# Fitting an antibody Fv to a Paenibacillus DUF960 protein

A surface that mixes aromatic, aliphatic and charged groups poses a chemical problem: a binder must cover the nonpolar parts without stranding polar groups away from water. The site on this target, a DUF960 domain-containing protein from Paenibacillus, was such a surface, with tyrosines and leucines among acidic loops and a basic stretch of helix. Every structure and binding outcome below was computed, and none came from experiment.

Target sequence: MSSSFGSKRYVSRGVNKIVSPELQLTLRALVDEQVRNGLEMDYLQIFDLSIGEVHGRKVQKVMHRQEQPVRCKETILPSVRKPVNMTVWVIDSGDYVTMLLPSEY

Starting Fv: VH: QVQLKESGPGLVAPSQSLSITCTVSGFSDGRYMVHWVRQPPGKGLEWLGMMLGKSGAKYNSALKSRLSISKDNSKSQVFLKMNSLQTDDTAMYYCASKELGLHPAMEYWGQGTSVTVSS VL: DIVMTQSPSSLAMSVGQKVTMNCKSSQSLLDKLLGENLLAWYQQKPGQSPKLLIYFASDRASGVPDRFIGSGSGTDFTLTISSVEAEDLADYFCQQSRSDSITFGGGTKVEIK

This is the structural model for those sequences.
């Protein structure tokens, strides 16, 4: 069985324009972490990005979730310079993996 | 060059199921998604559903209980199944597609397959 | 579901005339992140499959002549054929991609006199 999310990786035009390369890499690392830990992965990984505050400083909050099986994990990224509010998808299509915006599907 | 071709049964009796196959070719790196759309004679276009990734789908909310979309990547085929057909399901059935991650519009269309629901 | 309303339902024009048709959506189609309206226009000539003309409300698809002009934003959209040709005889449909349940307008039939 091919490993989940292990196929060739692509980034949509919208993600490439709007999401910093560092944040793109971090989101992929979060997917990769769950795969390495042997967790059951849904074909659709959802990242709800929001702006939070820790000790008076704005930080990037990342809500990493999937629907089947239901899983939800929050990560705080204090070093992101310009936190954003948006949703990003990572979809496993079998032969390839794409990071894209829901509105680009 | 991208090509889509629908293959279906032509004639179906009421209360039976419809199965249509969309065969996809010509995408240079195989990154595509497929919509199903139908058009009753002399009428407009009605979206039926779309595939998501390797195993998911979304459906027209009014028809969701009767529809199933699946695919076979090894054969480059996408399947539409519709249950409990009635005469008002008579239509031209199209598959339509696009490359993933550019824009959401339906760039490529098959020529359609005619389905008549009649006893 | 987002309701798409097209007007007029039909029109007839002579070659060389300007054709204008409208599409209204029941909700805004603007994606603020992309800065794009998720609205497409399709042409369907008699006996043929639909053909994509316009995506993102105003971007012409590959091979579409310059005479096809999409405009509008939010809930109000227009397809214009600046100088209609005989080959433009077709039904024209708008389509929204803003929601998970994609919907088409009822269409505008263009006849050439």
């Amino acid at each position: 069985m091919s490993s989940s999310f292990g196929s060739k990786r692509y980034v949509s035009r919208g993600v490439n324009k709007i999401v910093s390369p560092e944040l793109q890499l971090t989101l992929r690392a979060l997917v990769d972490e769950q795969v390495r830990n042997g967790l059951e992965m849904d074909y659709l990984q959802i990242f709800d990005l929001s702006i939070g505050e820790v000790h008076g400083r704005k930080v990037q909050k990342v809500m990493h979730r999937q629907e089947q099986p239901v899983r939800c994990k929050e990560t705080i990224l204090p070093s992101v310079r310009k936190p954003v509010n948006m949703t990003v998808w990572v979809i496993d299509s079998g032969d390839y993996v794409t990071m894209l915006l829901p509105s680009e599907y | 060059q991208v090509q889509l071709k629908e293959s279906g049964p032509g004639l179906v009796a009421p209360s039976q199921s419809l199965s249509i196959t969309c065969t996809v070719s010509g995408f240079s790196d195989g990154r595509y998604m497929v919509h199903w759309v139908r058009q009753p004679p002399g009428k407009g276009l009605e979206w039926l559903g779309m595939m998501l990734g390797k195993s998911g789908a979304k459906y027209n909310s009014a028809l969701k209980s009767r529809l199933s979309i699946s695919k076979d990547n090894s054969k480059s085929q996408v399947f539409l199944k519709m249950n409990s057909l009635q005469t008002d399901d008579t239509a031209m059935y199209y598959c339509a597609s696009k490359e993933l991650g550019l824009h959401p519009a339906m760039e490529y269309w098959g020529q359609g397959t005619s389905v008549t629901v009649s006893s | 579901d987002i309701v798409m309303t097209q007007s007029p339902s039909s029109l007839a024009m002579s070659v060389g005339q300007k054709v204008t048709m409208n599409c209204k959506s029941s909700q805004s189609l603007l994606d603020k992140l992309l800065g794009e309206n998720l609205l497409a226009w399709y042409q369907q000539k008699p006996g043929q499959s639909p053909k994509l003309l316009i995506y993102f409300a105003s971007d012409r698809a590959s091979g579409v002549p310059d005479r096809f002009i999409g405009s509008g934003s939010g809930t109000d959209f227009t397809l214009t054929i600046s100088s209609v040709e005989a080959e433009d005889l077709a039904d024209y449909f708008c389509q929204q991609s803003r929601s998970d349940s994609i919907t088409f307008g009822g269409g505008t039939k263009v006849e050439i006199k």

Numbering is sequential along each chain. Antibody residues are marked VH or VL, and unmarked residues belong to the target. Each variant was built on, and compared with, the best design so far, called the incumbent.

## Variant 1: VH L to D at position 52 and L to V at position 100

VH L52, in CDR-H2, rested against Y43 and Y105, while VH L100, in CDR-H3, lay against Y96 and Y105. Scored against the target, the variant showed a large predicted loss in affinity. No reliable bound structure emerged. A carboxylate between tyrosine rings was a plausible cause, although the replacements were not separated.

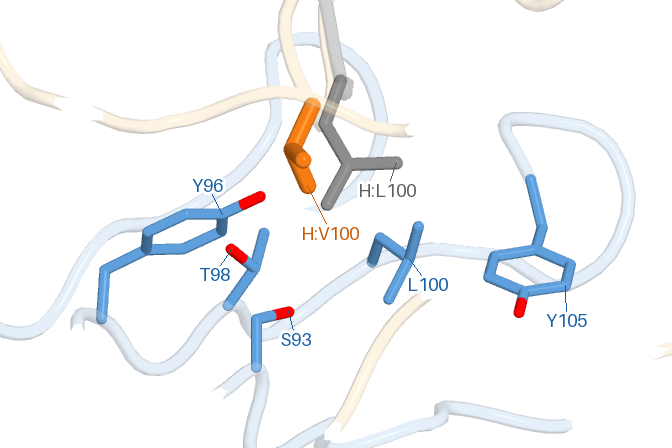
VH L to V at position 100 near Y96, T98 and Y105, with the old side chain gray, the new one orange and target residues blue. Only one of the repeated predictions is pictured each time, with dashes for its possible hydrogen bonds; the text follows the consensus of the predictions, so the two can differ.

## Variant 2: VH Y to D at position 32 and L to Y at position 52

VH Y32, in CDR-H1, hydrogen-bonded to Y96 through its backbone, and VH L52 touched Y43 and Y105. Predicted affinity worsened. VH Y52 still reached both rings, but VH D32 made no lasting contact. The lost bond or the added bulk could have been responsible.

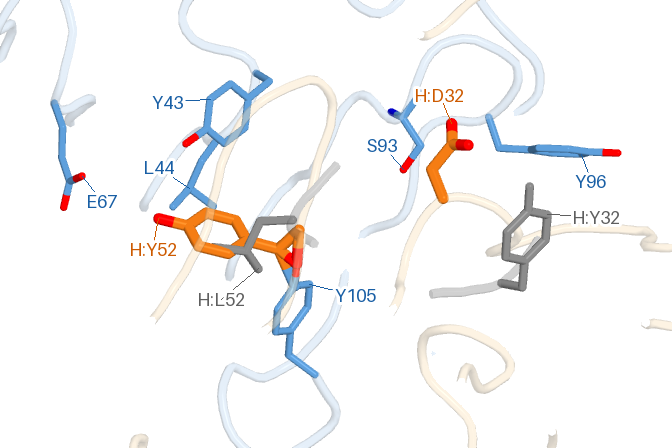
VH Y to D at position 32 and L to Y at position 52, with Y43, Y96 and Y105.

## Variant 3: VH R to K at position 31 and VL D to F at position 31

VH R31, in CDR-H1, lay against Y10 and Y96. VL D31, in CDR-L1, hydrogen-bonded to S103. With both replacements, affinity was expected to fall sharply. The complex could not be modelled with confidence. Lysine preserved the positive charge, whereas phenylalanine could not replace the bond to serine.

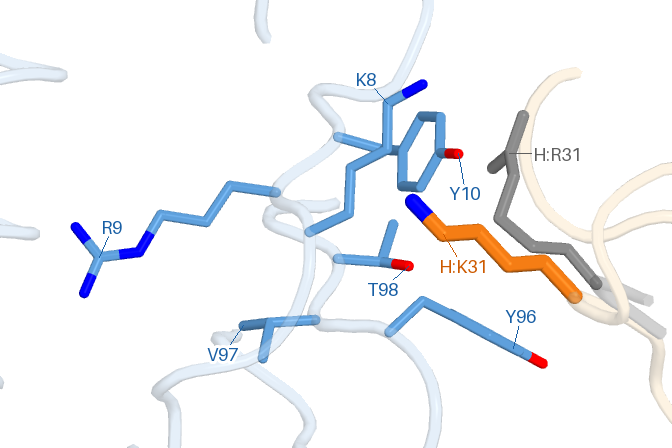
VH R to K at position 31, laid onto the earlier design's pose near Y10 and Y96.

## Variant 4: VH R to Q at position 31 and VL D to F at position 31

This pair again altered the residues facing Y10, Y96 and S103. Set against the incumbent, it was a much weaker predicted binder, and its placement was again uncertain. Suspicion fell on the shared VL F31, though it was never tried alone.

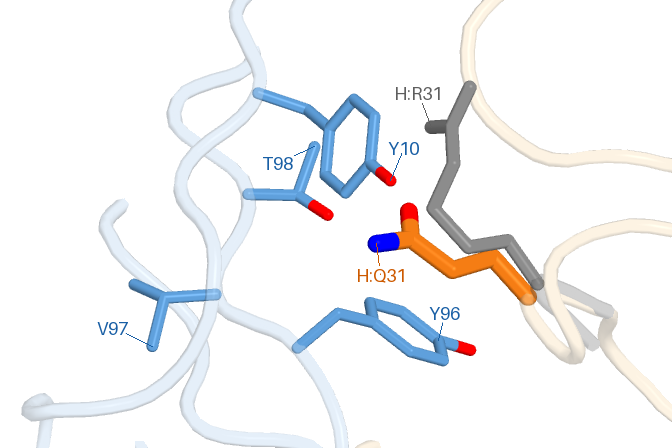
VH R to Q at position 31, laid onto the earlier design's pose near Y10, Y96 and T98.

## Variant 5: VH L to D at position 102 and VL D to E at position 31

VH L102, in CDR-H3, had no consistent partner, and VL D31 bonded to S103. Modelled recognition of the target improved, and the variant became the incumbent. VL E31 kept the bond and also nestled against S103, while VH D102 grazed R13 and E104. The longer reach of glutamate may have helped, as may exchanging an idle leucine for an acid near arginine.

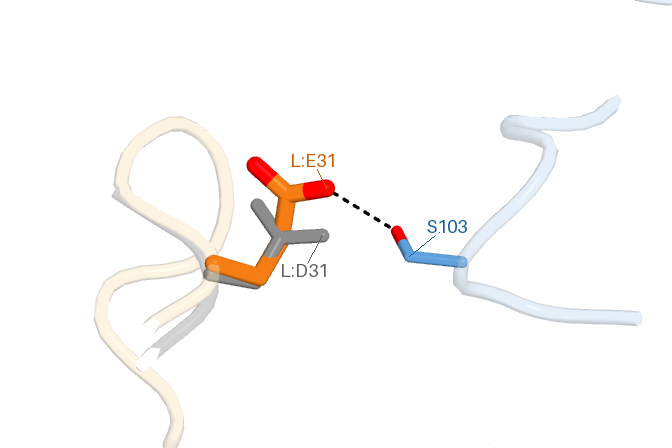
VL D to E at position 31 beside S103.

## Variant 6: VH M to A at position 50 and VL L to I at position 33

VH M50, in CDR-H2, touched Y105, and VL L33, in CDR-L1, touched M86. In short, binding was predicted to be worse. VL I33 reached I18 as well as M86, but VH A50 lost Y105, as did the backbone bond from VH M51. Alanine was probably too small to support the ring.

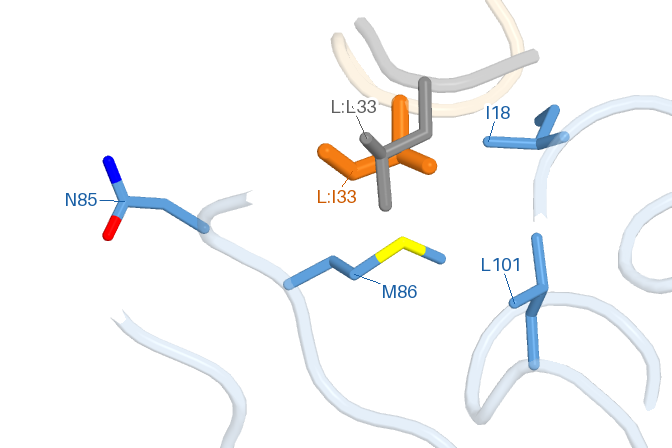
VL L to I at position 33 near I18, M86 and L101.

## Variant 7: VH R to I at position 31 and L to V at position 100

VH R31 had covered Y10 and Y96, and VH L100 had covered Y96 and Y105. The comparison showed essentially no change in computed affinity, so the incumbent stayed. VH I31 kept both tyrosines, and VH V100 kept Y105 while trading Y96 for T98. This tolerance of valine pointed to VH D52 as the likelier problem in variant 1.

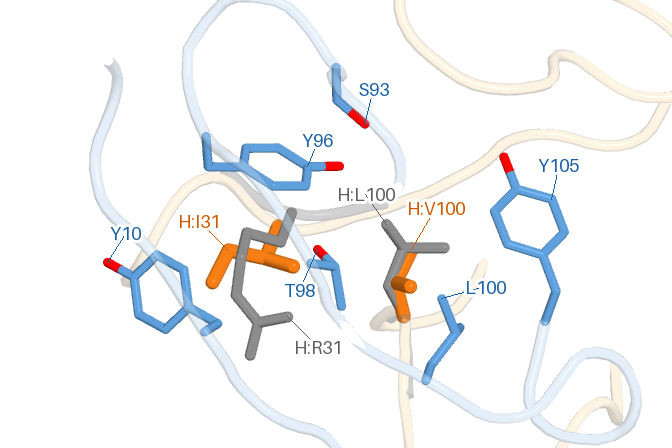
VH R to I at position 31 and L to V at position 100, with Y10, Y96, T98 and Y105.

## Variant 8: VH M to V at position 33 and VL G to D at position 35

VH M33, in CDR-H1, leaned on Y105, while VL G35, in CDR-L1, had no regular contact. Predicted affinity improved, and both replacements were carried forward. VH V33 still touched Y105, and VL D35 remained uninvolved. The VH G53 backbone gained a bond to Y105, although the VH Y32 bond to Y96 and the VL L38 contact with S103 disappeared. These offsetting changes did not clearly explain the gain.

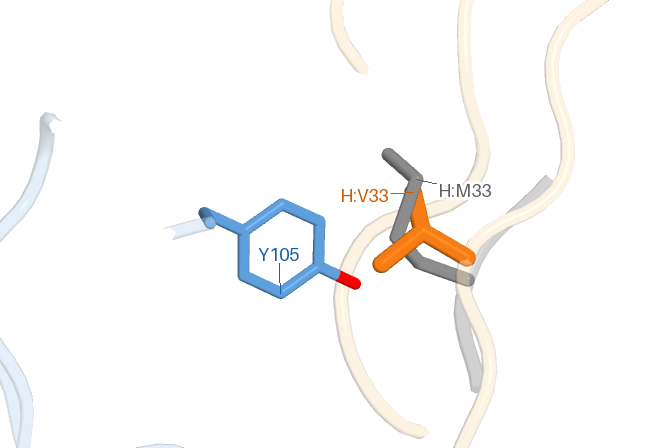
VH M to V at position 33 beside Y105.

## Variant 9: VH R to P at position 31 and G to I at position 53

In the incumbent, VH R31 touched Y10 and Y96 and bonded to T98. VH G53, in CDR-H2, bonded to Y105. Carrying this pair, the binder was expected to lose much of its affinity. VH P31 kept the tyrosines but not T98, and VH I53 kept its bond and reached S93. Despite new contacts elsewhere, VH V33 left Y105, VH L52 left Y43, and VH K54 lost its backbone bond to D92. Both replacements restricted backbone freedom and may have distorted the loops.

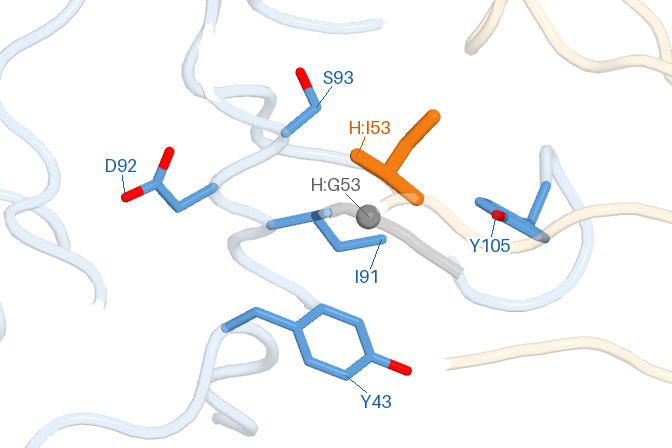
VH G to I at position 53 near Y43, D92, S93 and Y105.

## Variant 10: VH K to R at position 54 and VL L to F at position 34

VH K54, in CDR-H2, lay along D92, S93 and G94, holding D92 by a salt bridge and a backbone bond. VL L34, in CDR-L1, touched L101. Beside the incumbent, the variant was a far weaker binder in the model. Yet VH R54 preserved those interactions, and VL F34 added I18. The contacts did not account for the result.

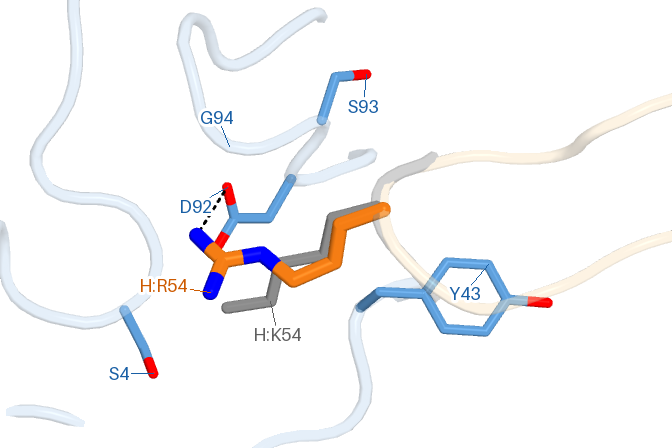
VH K to R at position 54 near D92, S93 and G94.

## Variant 11: VH Y to H at position 32 and L to N at position 52

VH Y32 now only brushed Y96, while VH L52 still met Y43 and Y105. Predicted recognition deteriorated greatly. VH H32 made no lasting contact. VH N52 touched both rings and bonded to Y105, but that tyrosine lost VH V33 and its backbone bonds from VH M51 and VH G53. One new polar interaction seemed a poor exchange for the existing arrangement.

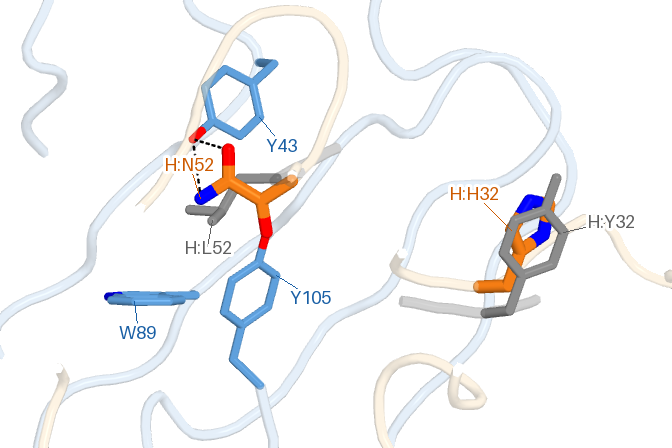
VH Y to H at position 32 and L to N at position 52, with Y43, W89 and Y105.

## Variant 12: VH V to M at position 33 and VL L to D at position 33

VH V33 touched Y105, and VL L33 touched M86 and L101. The verdict was little predicted change in binding, and the incumbent remained. The restored VH M33 met Y105, while VL D33 kept only M86. New contacts from VL L34 to E104 and VL L38 to S103 may have compensated.

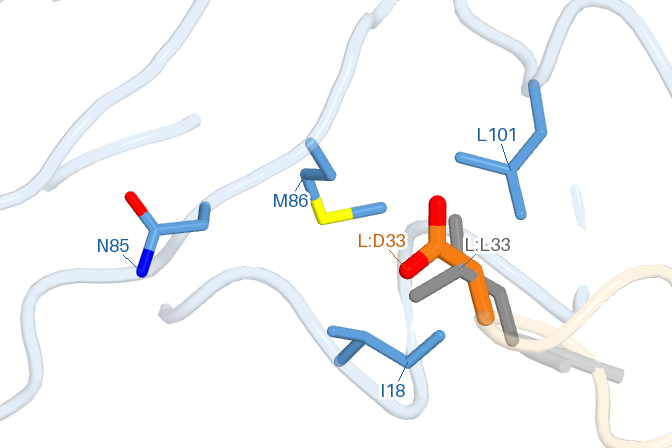
VL L to D at position 33 near I18, M86 and L101.

## Variant 13: VH R to M at position 31 and L to M at position 100

VH R31 engaged Y10, Y96 and T98, and VH L100 touched T98 and Y105. Against the target, computed affinity was about the same, and neither replacement was kept. VH M31 retained the tyrosines without the T98 bond, and VH M100 added Y96. Flexible nonpolar chains apparently served adequately at both positions.

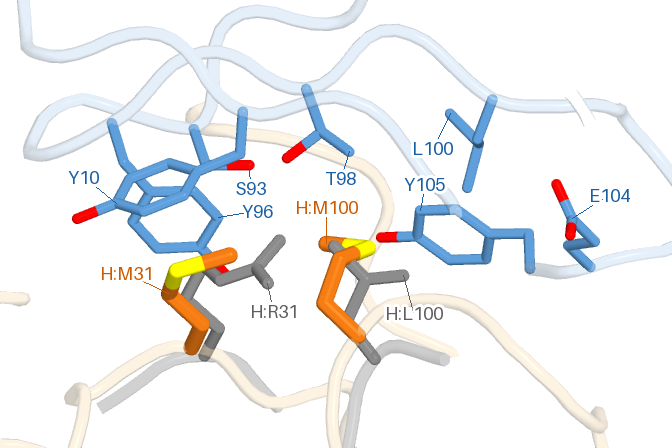
VH R to M at position 31 and L to M at position 100, with Y10, Y96, T98 and Y105.

## Variant 14: VH G to P at position 101 and M to I at position 106

Within CDR-H3, VH G101 skimmed E104 and VH M106 had no stable partner. Modelled affinity improved, making this the incumbent. VH P101 settled against V11, S12 and T98, VH D102 bonded to the R13 backbone, and VH Y32 regained its bond to Y96. Proline may have filled space and stiffened the loop. VH I106 made no steady contact, but an indirect contribution could not be excluded.

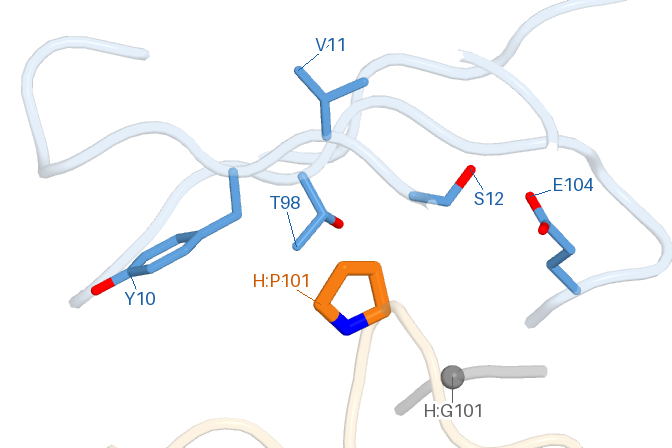
VH G to P at position 101 near V11, S12, T98 and E104.

## Variant 15: VH R to N at position 31 and H to N at position 103

VH R31 rested on Y10 and Y96, and VH H103, in CDR-H3, just reached E104. With these replacements, affinity was expected to hold roughly steady, so the incumbent stood. VH N31 kept Y96 and bonded to T98, while VH N103 had no persistent contact. VH D29 took up Y10, perhaps offsetting losses that included the VH Y32 bond.

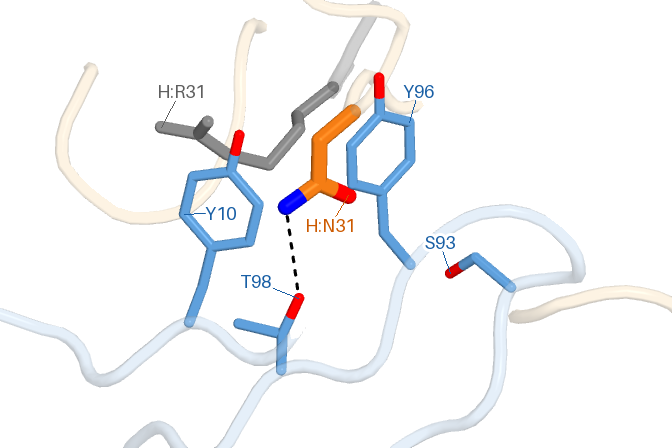
VH R to N at position 31 near Y10, Y96 and T98.

## The resulting design

Variant 14 was the best overall, with a confidently modelled interface and far better predicted binding than the start. It carried VH V33, P101, D102 and I106, together with VL E31 and D35.

Final Fv: VH: QVQLKESGPGLVAPSQSLSITCTVSGFSDGRYVVHWVRQPPGKGLEWLGMMLGKSGAKYNSALKSRLSISKDNSKSQVFLKMNSLQTDDTAMYYCASKELPDHPAIEYWGQGTSVTVSS VL: DIVMTQSPSSLAMSVGQKVTMNCKSSQSLLEKLLDENLLAWYQQKPGQSPKLLIYFASDRASGVPDRFIGSGSGTDFTLTISSVEAEDLADYFCQQSRSDSITFGGGTKVEIK

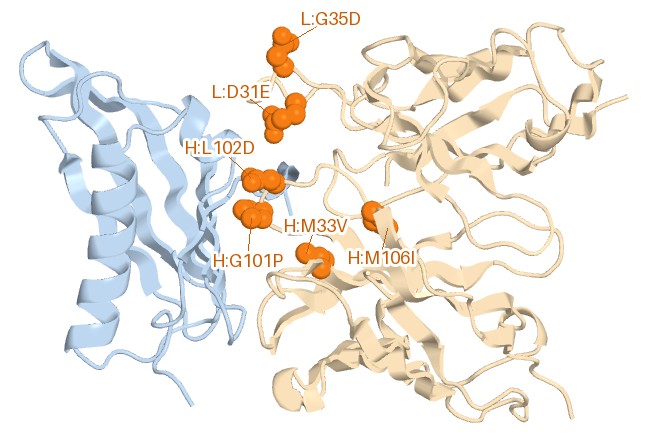
The whole final complex, with the target pale blue, the binder pale orange and side chains that differ from the start as orange spheres.

## What the predictions favored

The interface centered on Y105. The predictions favored surrounding it with nonpolar side chains at VH 33, 50, 52 and 100, supported by hydrogen bonds from VH K98 and the backbones of VH M51 and VH G53. Around that core, they favored VH K54 against D92, VH P101 against V11, S12 and T98, an acid at VH 102 near R13, and VL E31 at S103. VL L33 and VL L34 covered the patch formed by I18, M86 and L101.

Some positions were permissive. VH 31 accepted isoleucine, methionine or asparagine, VH 100 accepted valine or methionine, and VL 33 accepted aspartate.

The predictions disfavored variants that replaced VH L52 or VH Y32, shortened VH M50, or put phenylalanine at VL 31. They also disfavored VH P31 with VH I53, and VH R54 with VL F34. Because every replacement came with a partner, these preferences were firmer for the pairs than for any single residue.